# An antibody Fv against a Lactobacillaceae prebacteriocin

The starting design is an antibody Fv that sits against a largely helical surface of a prebacteriocin from Lactobacillaceae. All structures here are computer models, and every effect on binding is predicted from them rather than measured.

Target: MINHGAVKQLLDQLSQAYGDPEVKQSAAAQKMIFASAQELEKSQDCDLVATKLCKEMVLSYWFHQNNFPKALIVLHHQIKSRAIKYDAMAITSMMLTSWF

Starting design: VH: EVKLHQSGAELVNPGASVKISCKAPGYSTSFYYMEWVKQRPGHGLEWIGEILLFSGKTNYNEKFKDKATFTADTSSNTAYMQLSSLTSDDSAVYYCAKSDEFYWGQGTTVTVSS VL: DIELTQSPSSMYASLGERVTITCKASQDIGDELNWFQQKPGKSPKTLIYHASKLMDGVPSRFSGSGSGQDYSLIISSLEFEDMGIYYCLQDYSYPLTFGGGTKLELK

Backbone model:
């Protein structure tokens, strides 16, 4: 059974991040959030959307640390519990370590 | 706080239609559902349905799917509900509410003359 | 449809009293429960969402608790402005449904 309240909660969290001034100045951040909203409407799968978005946000943070919007850090905190298969920190660390 | 503004009170004849508007602030994104709720004395609160401003996707309470039609204008953050084939049972206060938290509009009173 | 049963349907309470209003769902609703207040002639005002989260601007004397099927709204110390009707609302499953309301009056 789809928890429709959870879908609406995630949509609201995406909306708050999308409206943030720092995010509005970042085409990459806007695209990431907009695509997440589209996928959420199509799939109605909060855990899948949160997992994908968390992975994208962690990767973006590691490559753009000085210019990473604060609102995306807030969004990541808000949704990370839904990312039940989320192990992006371990995966990202392994990728960066291999590169060095 | 989010402030929703609904269109004004309506006095209408049986069999007519009415269209109620609900406008969210201009700084709001379109990534939300607008909920529609009916309130009558003695009948409590009834959920009519919702529309996703972003795409126009609708979900109707089965009880109201032949009564209510939702539309939206994403560029103005305005949702609309049209009520058709009005009867005295449709006399009520109608609210819009912006999920997820349910920020409520001020209400629109519809009176169907008898 | 998910039925929400509020208790009590009405009550009298004194200023400063702790007030508890309950909402029982006919099934587990995963904390997708909102509490709102409505004063005569006014629109509803949401107090609590997601069972326990306080809306911005709502006094800290209001709190929500519960899980699964059993939820409560608590007013720790009743004030004059807290009179009105309190409703619960579930947004777990379509159609969204409301409790029957609890009318709170001063003694």
């Amino acid at each position: 059974m789809i928890n429709h309240g959870a879908v609406k909660q995630l949509l609201d969290q995406l909306s708050q991040a999308y409206g943030d001034p720092e995010v509005k100045q970042s085409a990459a951040a806007q695209k990431m959030i907009f695509a997440s909203a589209q996928e959420l409407e199509k799939s109605q799968d909060c855990d899948l959307v949160a997992t994908k978005l968390c992975k994208e946000m962690v990767l973006s943070y590691w490559f753009h640390q000085n210019n990473f919007p604060k609102a995306l850090i807030v969004l990541h905190h808000q949704i990370k519990s839904r990312a039940i298969k989320y192990d992006a920190m371990a995966i990202t660390s392994m990728m960066l370590t291999s590169w060095f | 706080e989010v402030k929703l503004h609904q269109s004004g009170a309506e006095l209408v004849n049986p069999g007519a239609s009415v269209k109620i508007s609900c406008k969210a602030p201009g700084y709001s994104t379109s990534f939300y559902y607008m909920e529609w709720v009916k309130q009558r004395p003695g009948h409590g609160l009834e959920w009519i349905g919702e529309i996703l401003l972003f795409s126009g996707k609708t979900n109707y309470n089965e009880k109201f799917k032949d009564k209510a039609t939702f539309t939206a204008d994403t560029s103005s953050n305005t949702a609309y509900m049209q009520l058709s084939s009005l009867t005295s049972d449709d006399s009520a206060v109608y609210y819009c509410a912006k999920s997820d938290e349910f920020y409520w509009g001020q209400g629109t009173t519809v009176t169907v003359s008898s | 449809d998910i039925e929400l049963t509020q208790s009590p349907s009405s009550m009298y309470a004194s200023l400063g009293e702790r007030v508890t209003i309950t909402c029982k769902a006919s099934q587990d609703i995963g904390d997708e429960l909102n509490w709102f207040q409505q004063k005569p002639g006014k629109s509803p005002k949401t107090l609590i969402y997601h069972a326990s989260k306080l809306m911005d601007g709502v006094p800290s004397r209001f709190s929500g608790s519960g899980s699964g099927q059993d939820y409560s709204l608590i007013i720790s110390s009743l004030e004059f402005e807290d009179m009105g009707i309190y409703y619960c609302l579930q947004d777990y499953s379509y159609p969204l449904t409301f409790g029957g309301g609890t009318k709170l009056e001063l003694k």

Residues are numbered sequentially along each chain, not by an antibody convention, and binder residues are labelled heavy or light.

Heavy E35, heavy E50 and light D91 surround target K8 with salt bridges. Heavy F31 lies on a mostly hydrophobic patch formed by target L11, S15, Y18, F34 and A37, with heavy F54 alongside. The CDR-H2 loop also meets target E41, while CDR-L3 lies against the target's N terminus.

## The CDR-H2 and CDR-L3 loops

Heavy F54D, K57E and S99F together are predicted to weaken binding greatly. Heavy F54 covers target F34, A37 and Q38, heavy K57 rests against target E41, and heavy S99 grazes target K8. The variant has no reliable pose, but trading a ring and a positive charge for acids near E41 plausibly costs packing and adds repulsion.

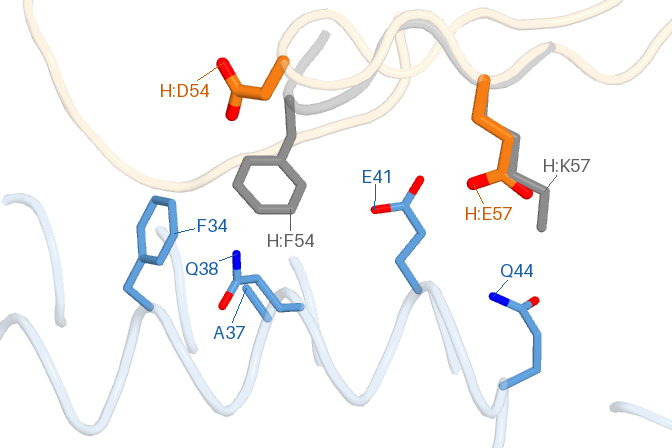
Heavy F54D and K57E laid onto the earlier pose near target F34, A37, Q38 and E41, with old side chains gray, new ones orange and target residues blue. Each close-up shows one of several predicted models, with close polar atoms joined by dashes; only those that persist from model to model count as bonds in the text.

With heavy L52F and light Y92F and L96A, predicted binding weakens. The original residues contact target E41, the N terminus and, marginally, K8, respectively. The model cannot place this variant with confidence, so the cause remains open.

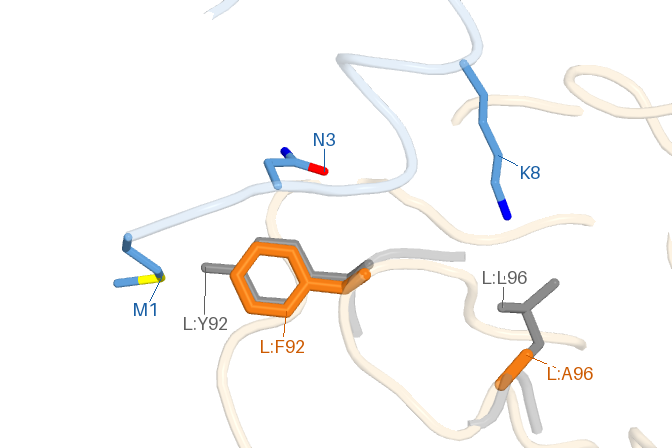
Light Y92F and L96A beside target M1, N3 and K8.

After heavy F54L and light D91Y and Y94H, the binder is expected to hold the target more loosely than the starting design does. No dependable pose emerges. Tyrosine cannot replace the salt bridge from light D91 to target K8, although the changes against target F34 and H4 may also matter.

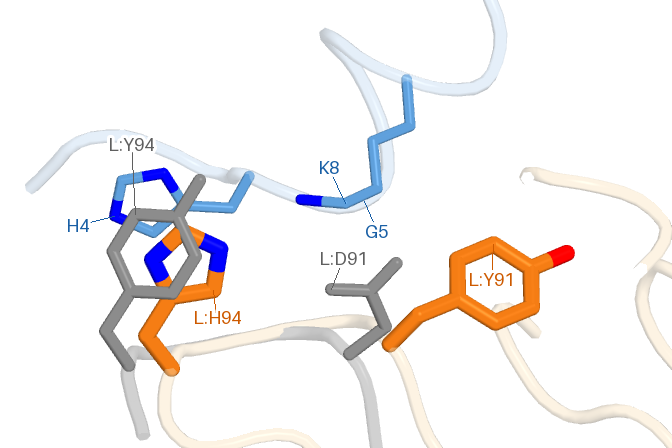
Light D91Y and Y94H beside target H4, G5 and K8.

Heavy L52W, K57H and S99W weaken predicted binding. The new contacts are uncertain, but large rings may crowd target E41 and K8, and histidine is a poorer partner for a glutamate than lysine is.

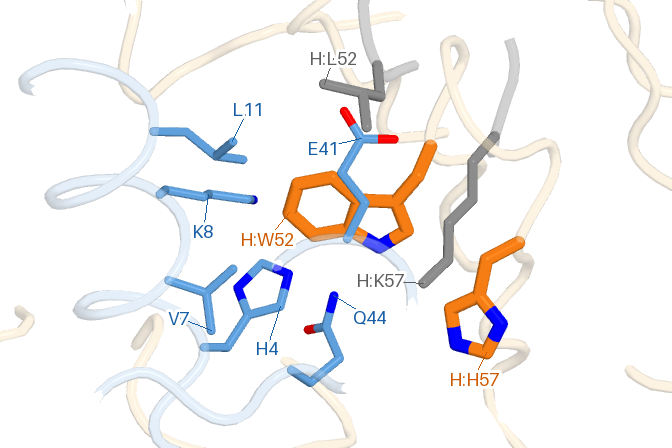
Heavy L52W and K57H near target H4, K8, L11 and E41.

With heavy K57R and light Y94V, predicted binding improves greatly. Where lysine only packed against target E41, arginine adds a salt bridge and a hydrogen bond to its backbone, as suits a group with several hydrogen donors. The smaller valine still touches target H4, which now also packs against heavy Y33 and hydrogen-bonds to heavy E50. Either substitution could account for the gain, and both are carried forward.

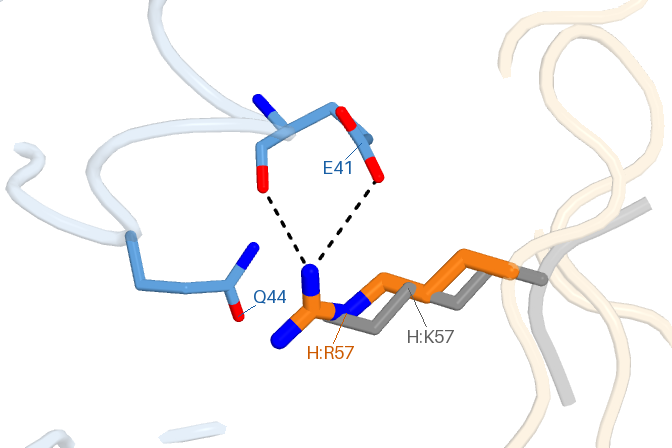
Heavy K57R beside target E41 and Q44.

## Target K8 and the neighbouring hydrophobic patch

After heavy E35D and S99I, the modelled binder holds on more loosely than the best design so far. The shorter acid keeps its salt bridge to target K8, but isoleucine only brushes that lysine, against which serine now packs. Contacts from heavy D100 and light H50 to target Q9 disappear, as does the hydrogen bond from light E32 to the target A6 backbone, suggesting a small shift in how the binder sits.

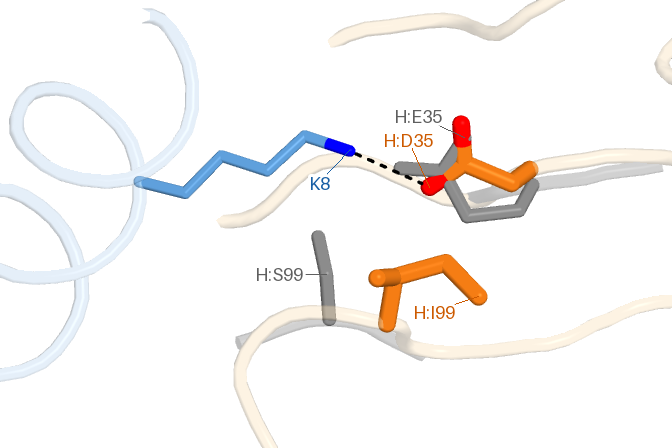
Heavy E35D and S99I around target K8.

Heavy F31L and Y33F with light E32N improve predicted binding. Leucine keeps the contacts that phenylalanine makes at this stage, with target L14, S15, Y18, F34 and A37, and also reaches L11, perhaps because a flexible aliphatic chain fits the patch better. Heavy F33 packs on target H4, K8 and L11 just as tyrosine did. Light N32 exchanges packing and a backbone hydrogen bond at target A6 and its neighbours for a hydrogen bond to target N3. Some packing is lost elsewhere, including that of light D91 on target K8, but all three substitutions are kept.

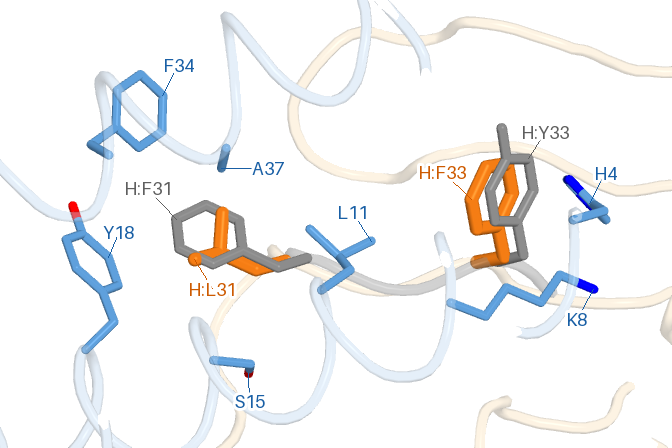
Heavy F31L and Y33F among target H4, K8, L11, S15, Y18, F34 and A37.

With heavy L31I, R57W and N59A, predicted binding weakens sharply, and the pose becomes uncertain. Tryptophan is unlikely to reproduce arginine's polar hold on target E41, and isoleucine branches closer to the backbone than leucine, which may spoil the fit in the patch. Heavy N59 had only a marginal contact with target H4.

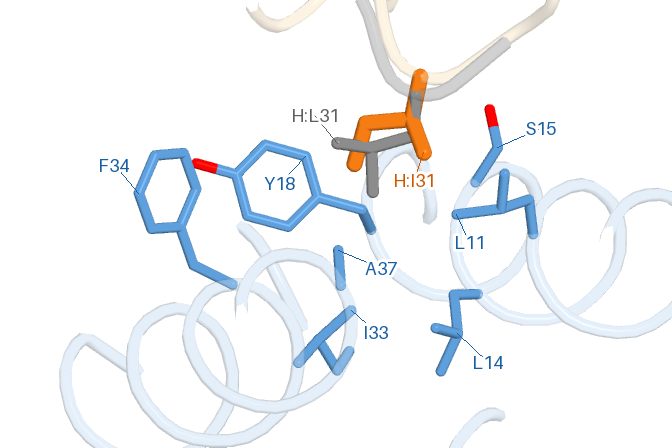
Heavy L31I among target L11, L14, Y18, F34 and A37.

After heavy L31R and F54L and light Y92S, the binder is expected to hold on far more loosely than the best design so far. No pose is trustworthy. The likely costs are a charge at the hydrophobic patch and the removal of rings that cover target F34 and M1.

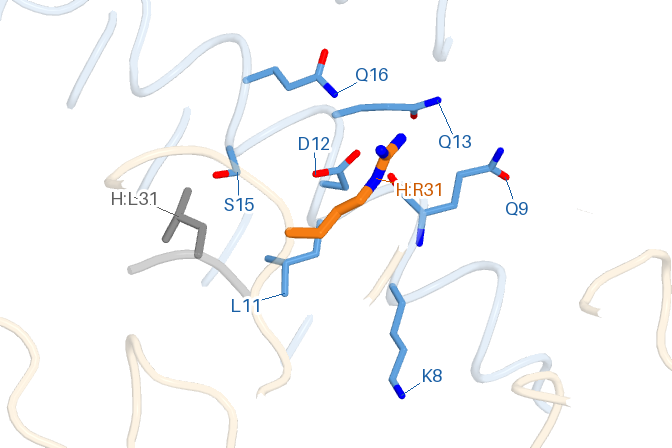
Heavy L31R laid onto the earlier pose near target L11, D12, S15 and Q16.

Heavy T29S and D100N greatly weaken predicted binding. Serine keeps the hydrogen bond to target S15 but, lacking threonine's methyl group, no longer packs on Y18. Asparagine removes an unfavourable charge beside target D12, yet it retains only the K8 contact and gives up Q9 and D12. Heavy F33 also loses target H4. The lost packing appears to outweigh any relief of repulsion.

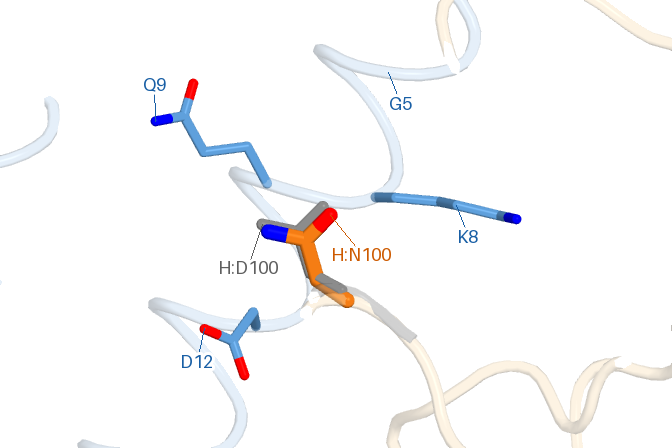
Heavy D100N near target G5, K8, Q9 and D12.

With heavy L31E, E50D and D100N, predicted binding falls steeply, and the model finds no convincing placement. Glutamate is chemically ill suited to the hydrophobic patch, and shortening heavy E50 may strain its links to target H4 and K8.

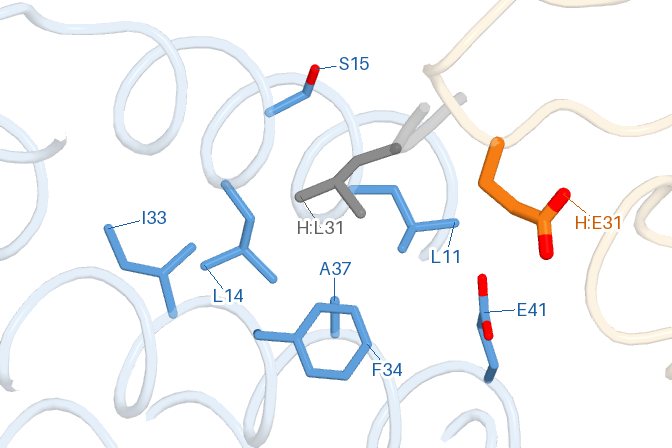
Heavy L31E near target L11, L14, F34, A37 and E41.

## The target's N terminus and the flanking loops

After heavy L52N and light Y92S, the modelled binder holds on much more loosely than the best design so far. Asparagine hydrogen-bonds to target E41 where leucine packed, and heavy R57 regains a salt bridge there that had dropped out. Serine keeps the backbone hydrogen bond to target H4 but leaves M1 and N3 uncovered. Heavy L31 and F33 also lose target L14 and H4, respectively. The new polar contacts apparently do not repay the lost packing.

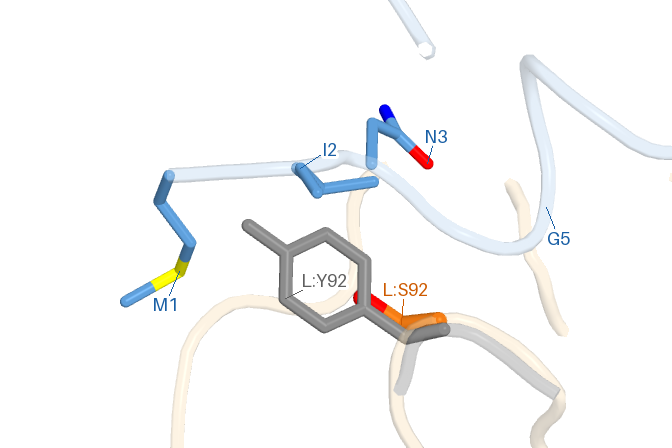
Light Y92S beside target M1, I2, N3 and G5.

Heavy D100P and F102Y with light Y92F improve predicted binding. Proline removes the negative charge beside target D12 and, unlike the earlier asparagine, packs on both K8 and D12. It may also stiffen CDR-H3. Heavy Y102 just reaches target K8, whereas phenylalanine had no consistent contact. Light F92 preserves tyrosine's contacts with target M1, N3 and H4, so the hydroxyl seems dispensable, and the earlier loss with Y92F may have come from the accompanying changes. All three are carried forward, though their separate contributions are unknown.

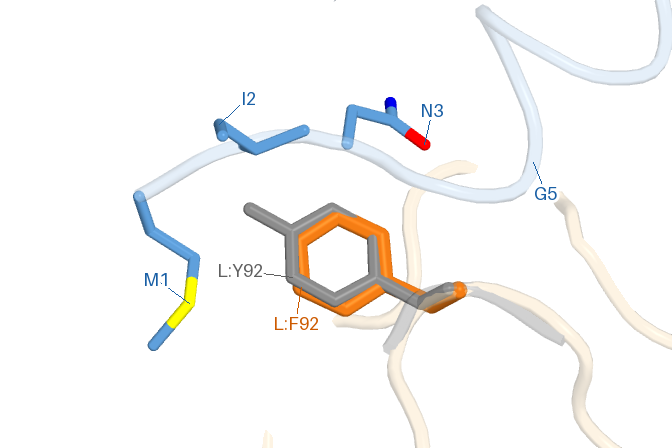
Light Y92F beside target M1, I2, N3 and G5.

With heavy F33T and S55R and light F92L, predicted binding weakens. Arginine turns serine's hydrogen bond to target E41 into a salt bridge, and heavy R57 forms one too. However, threonine loses target H4 and L11, light L92 loses M1, and heavy E50 no longer hydrogen-bonds to H4. Added charge pairing again seems a poor trade for aromatic packing.

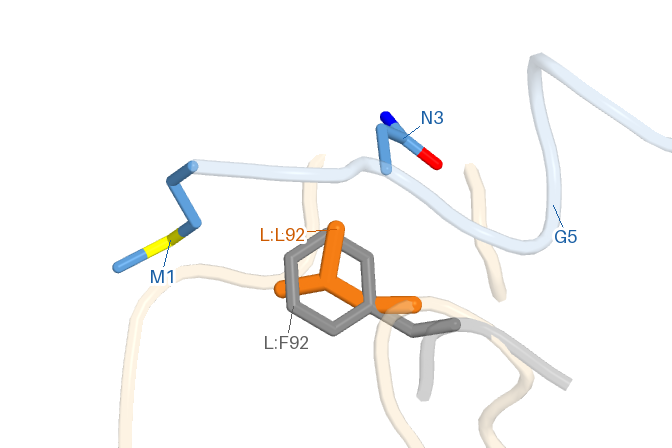
Light F92L beside target M1, N3 and G5.

## The helix bearing target F34 and Q38

After heavy F54W and N59Y, the binder is predicted to hold on far more loosely than the best design so far. Tryptophan still touches target F34, Q38 and E41 but misses A37, and heavy L31 loses target L14. The larger ring may sit less deeply and disturb its neighbour. Heavy Y59 only skims target H4 and Q44.

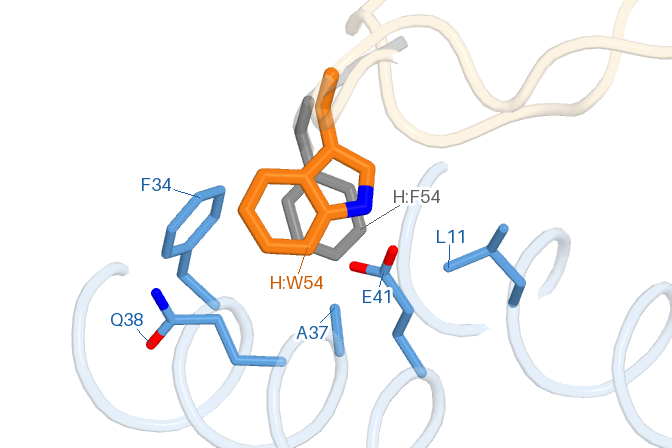
Heavy F54W among target L11, F34, A37, Q38 and E41.

Heavy F54Y, S99I and Y102R greatly weaken predicted binding. Tyrosine loses target F34 and A37 and only grazes Q38 and E41, perhaps because its hydroxyl is hard to accommodate. Isoleucine packs on target K8 but cannot make the hydrogen bond that heavy S99 now provides. Heavy R102 gains a salt bridge to target D12, while heavy L31 loses target L11 and L14 and heavy P100 loses K8.

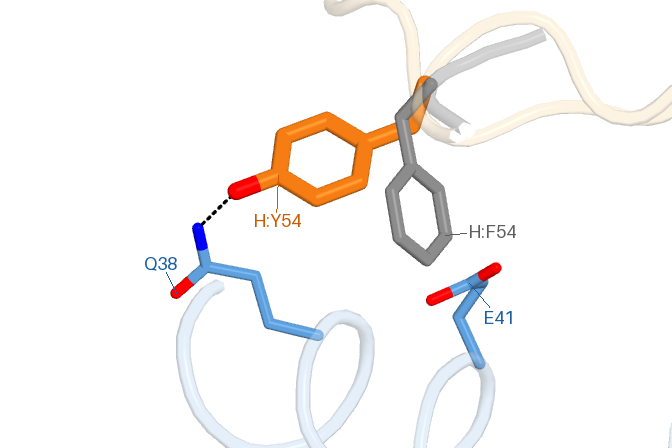
Heavy F54Y near target Q38 and E41, with the old binder laid onto the new pose.

## What this target wants from a binder

The best design overall carries heavy F31L, Y33F, K57R, D100P and F102Y and light E32N, Y92F and Y94V. It is predicted to bind far better than the start, and its interface is modelled with confidence.

Final design: VH: EVKLHQSGAELVNPGASVKISCKAPGYSTSLYFMEWVKQRPGHGLEWIGEILLFSGRTNYNEKFKDKATFTADTSSNTAYMQLSSLTSDDSAVYYCAKSPEYYWGQGTTVTVSS VL: DIELTQSPSSMYASLGERVTITCKASQDIGDNLNWFQQKPGKSPKTLIYHASKLMDGVPSRFSGSGSGQDYSLIISSLEFEDMGIYYCLQDFSVPLTFGGGTKLELK

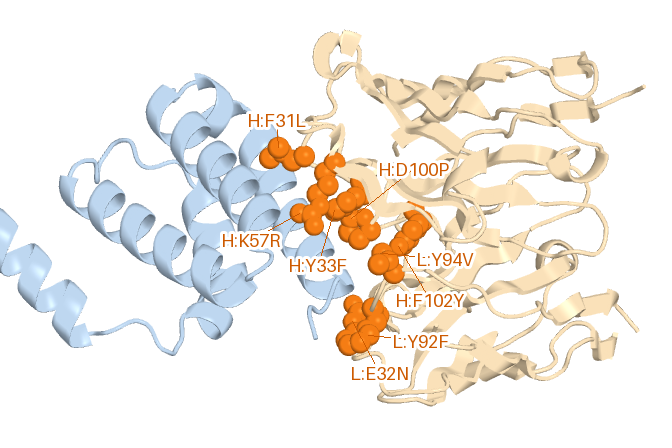
The final complex, with the target pale blue, the binder pale orange and side chains that differ from the start as orange spheres.

Because substitutions came in groups, these preferences are inferences. The predictions favor close nonpolar packing: leucine at heavy 31 on the patch around target L11 and F34, phenylalanine at heavy 54 beside it, and aromatic rings at heavy 33 and light 92 over the target's first residues. Around target K8 they favor glutamates at heavy 35 and 50, a small serine at heavy 99 and proline at heavy 100. Target E41 is best served by heavy L52, S55 and R57. At the edges, heavy T29 meets target S15 and Y18, light N32 meets N3, and a compact light V94 meets H4.

The predictions disfavor charge at heavy 31, bulk at heavy 99 and every replacement tried at heavy 52 and 54. Above all, they disfavor gaining a salt bridge or hydrogen bond at the cost of existing packing.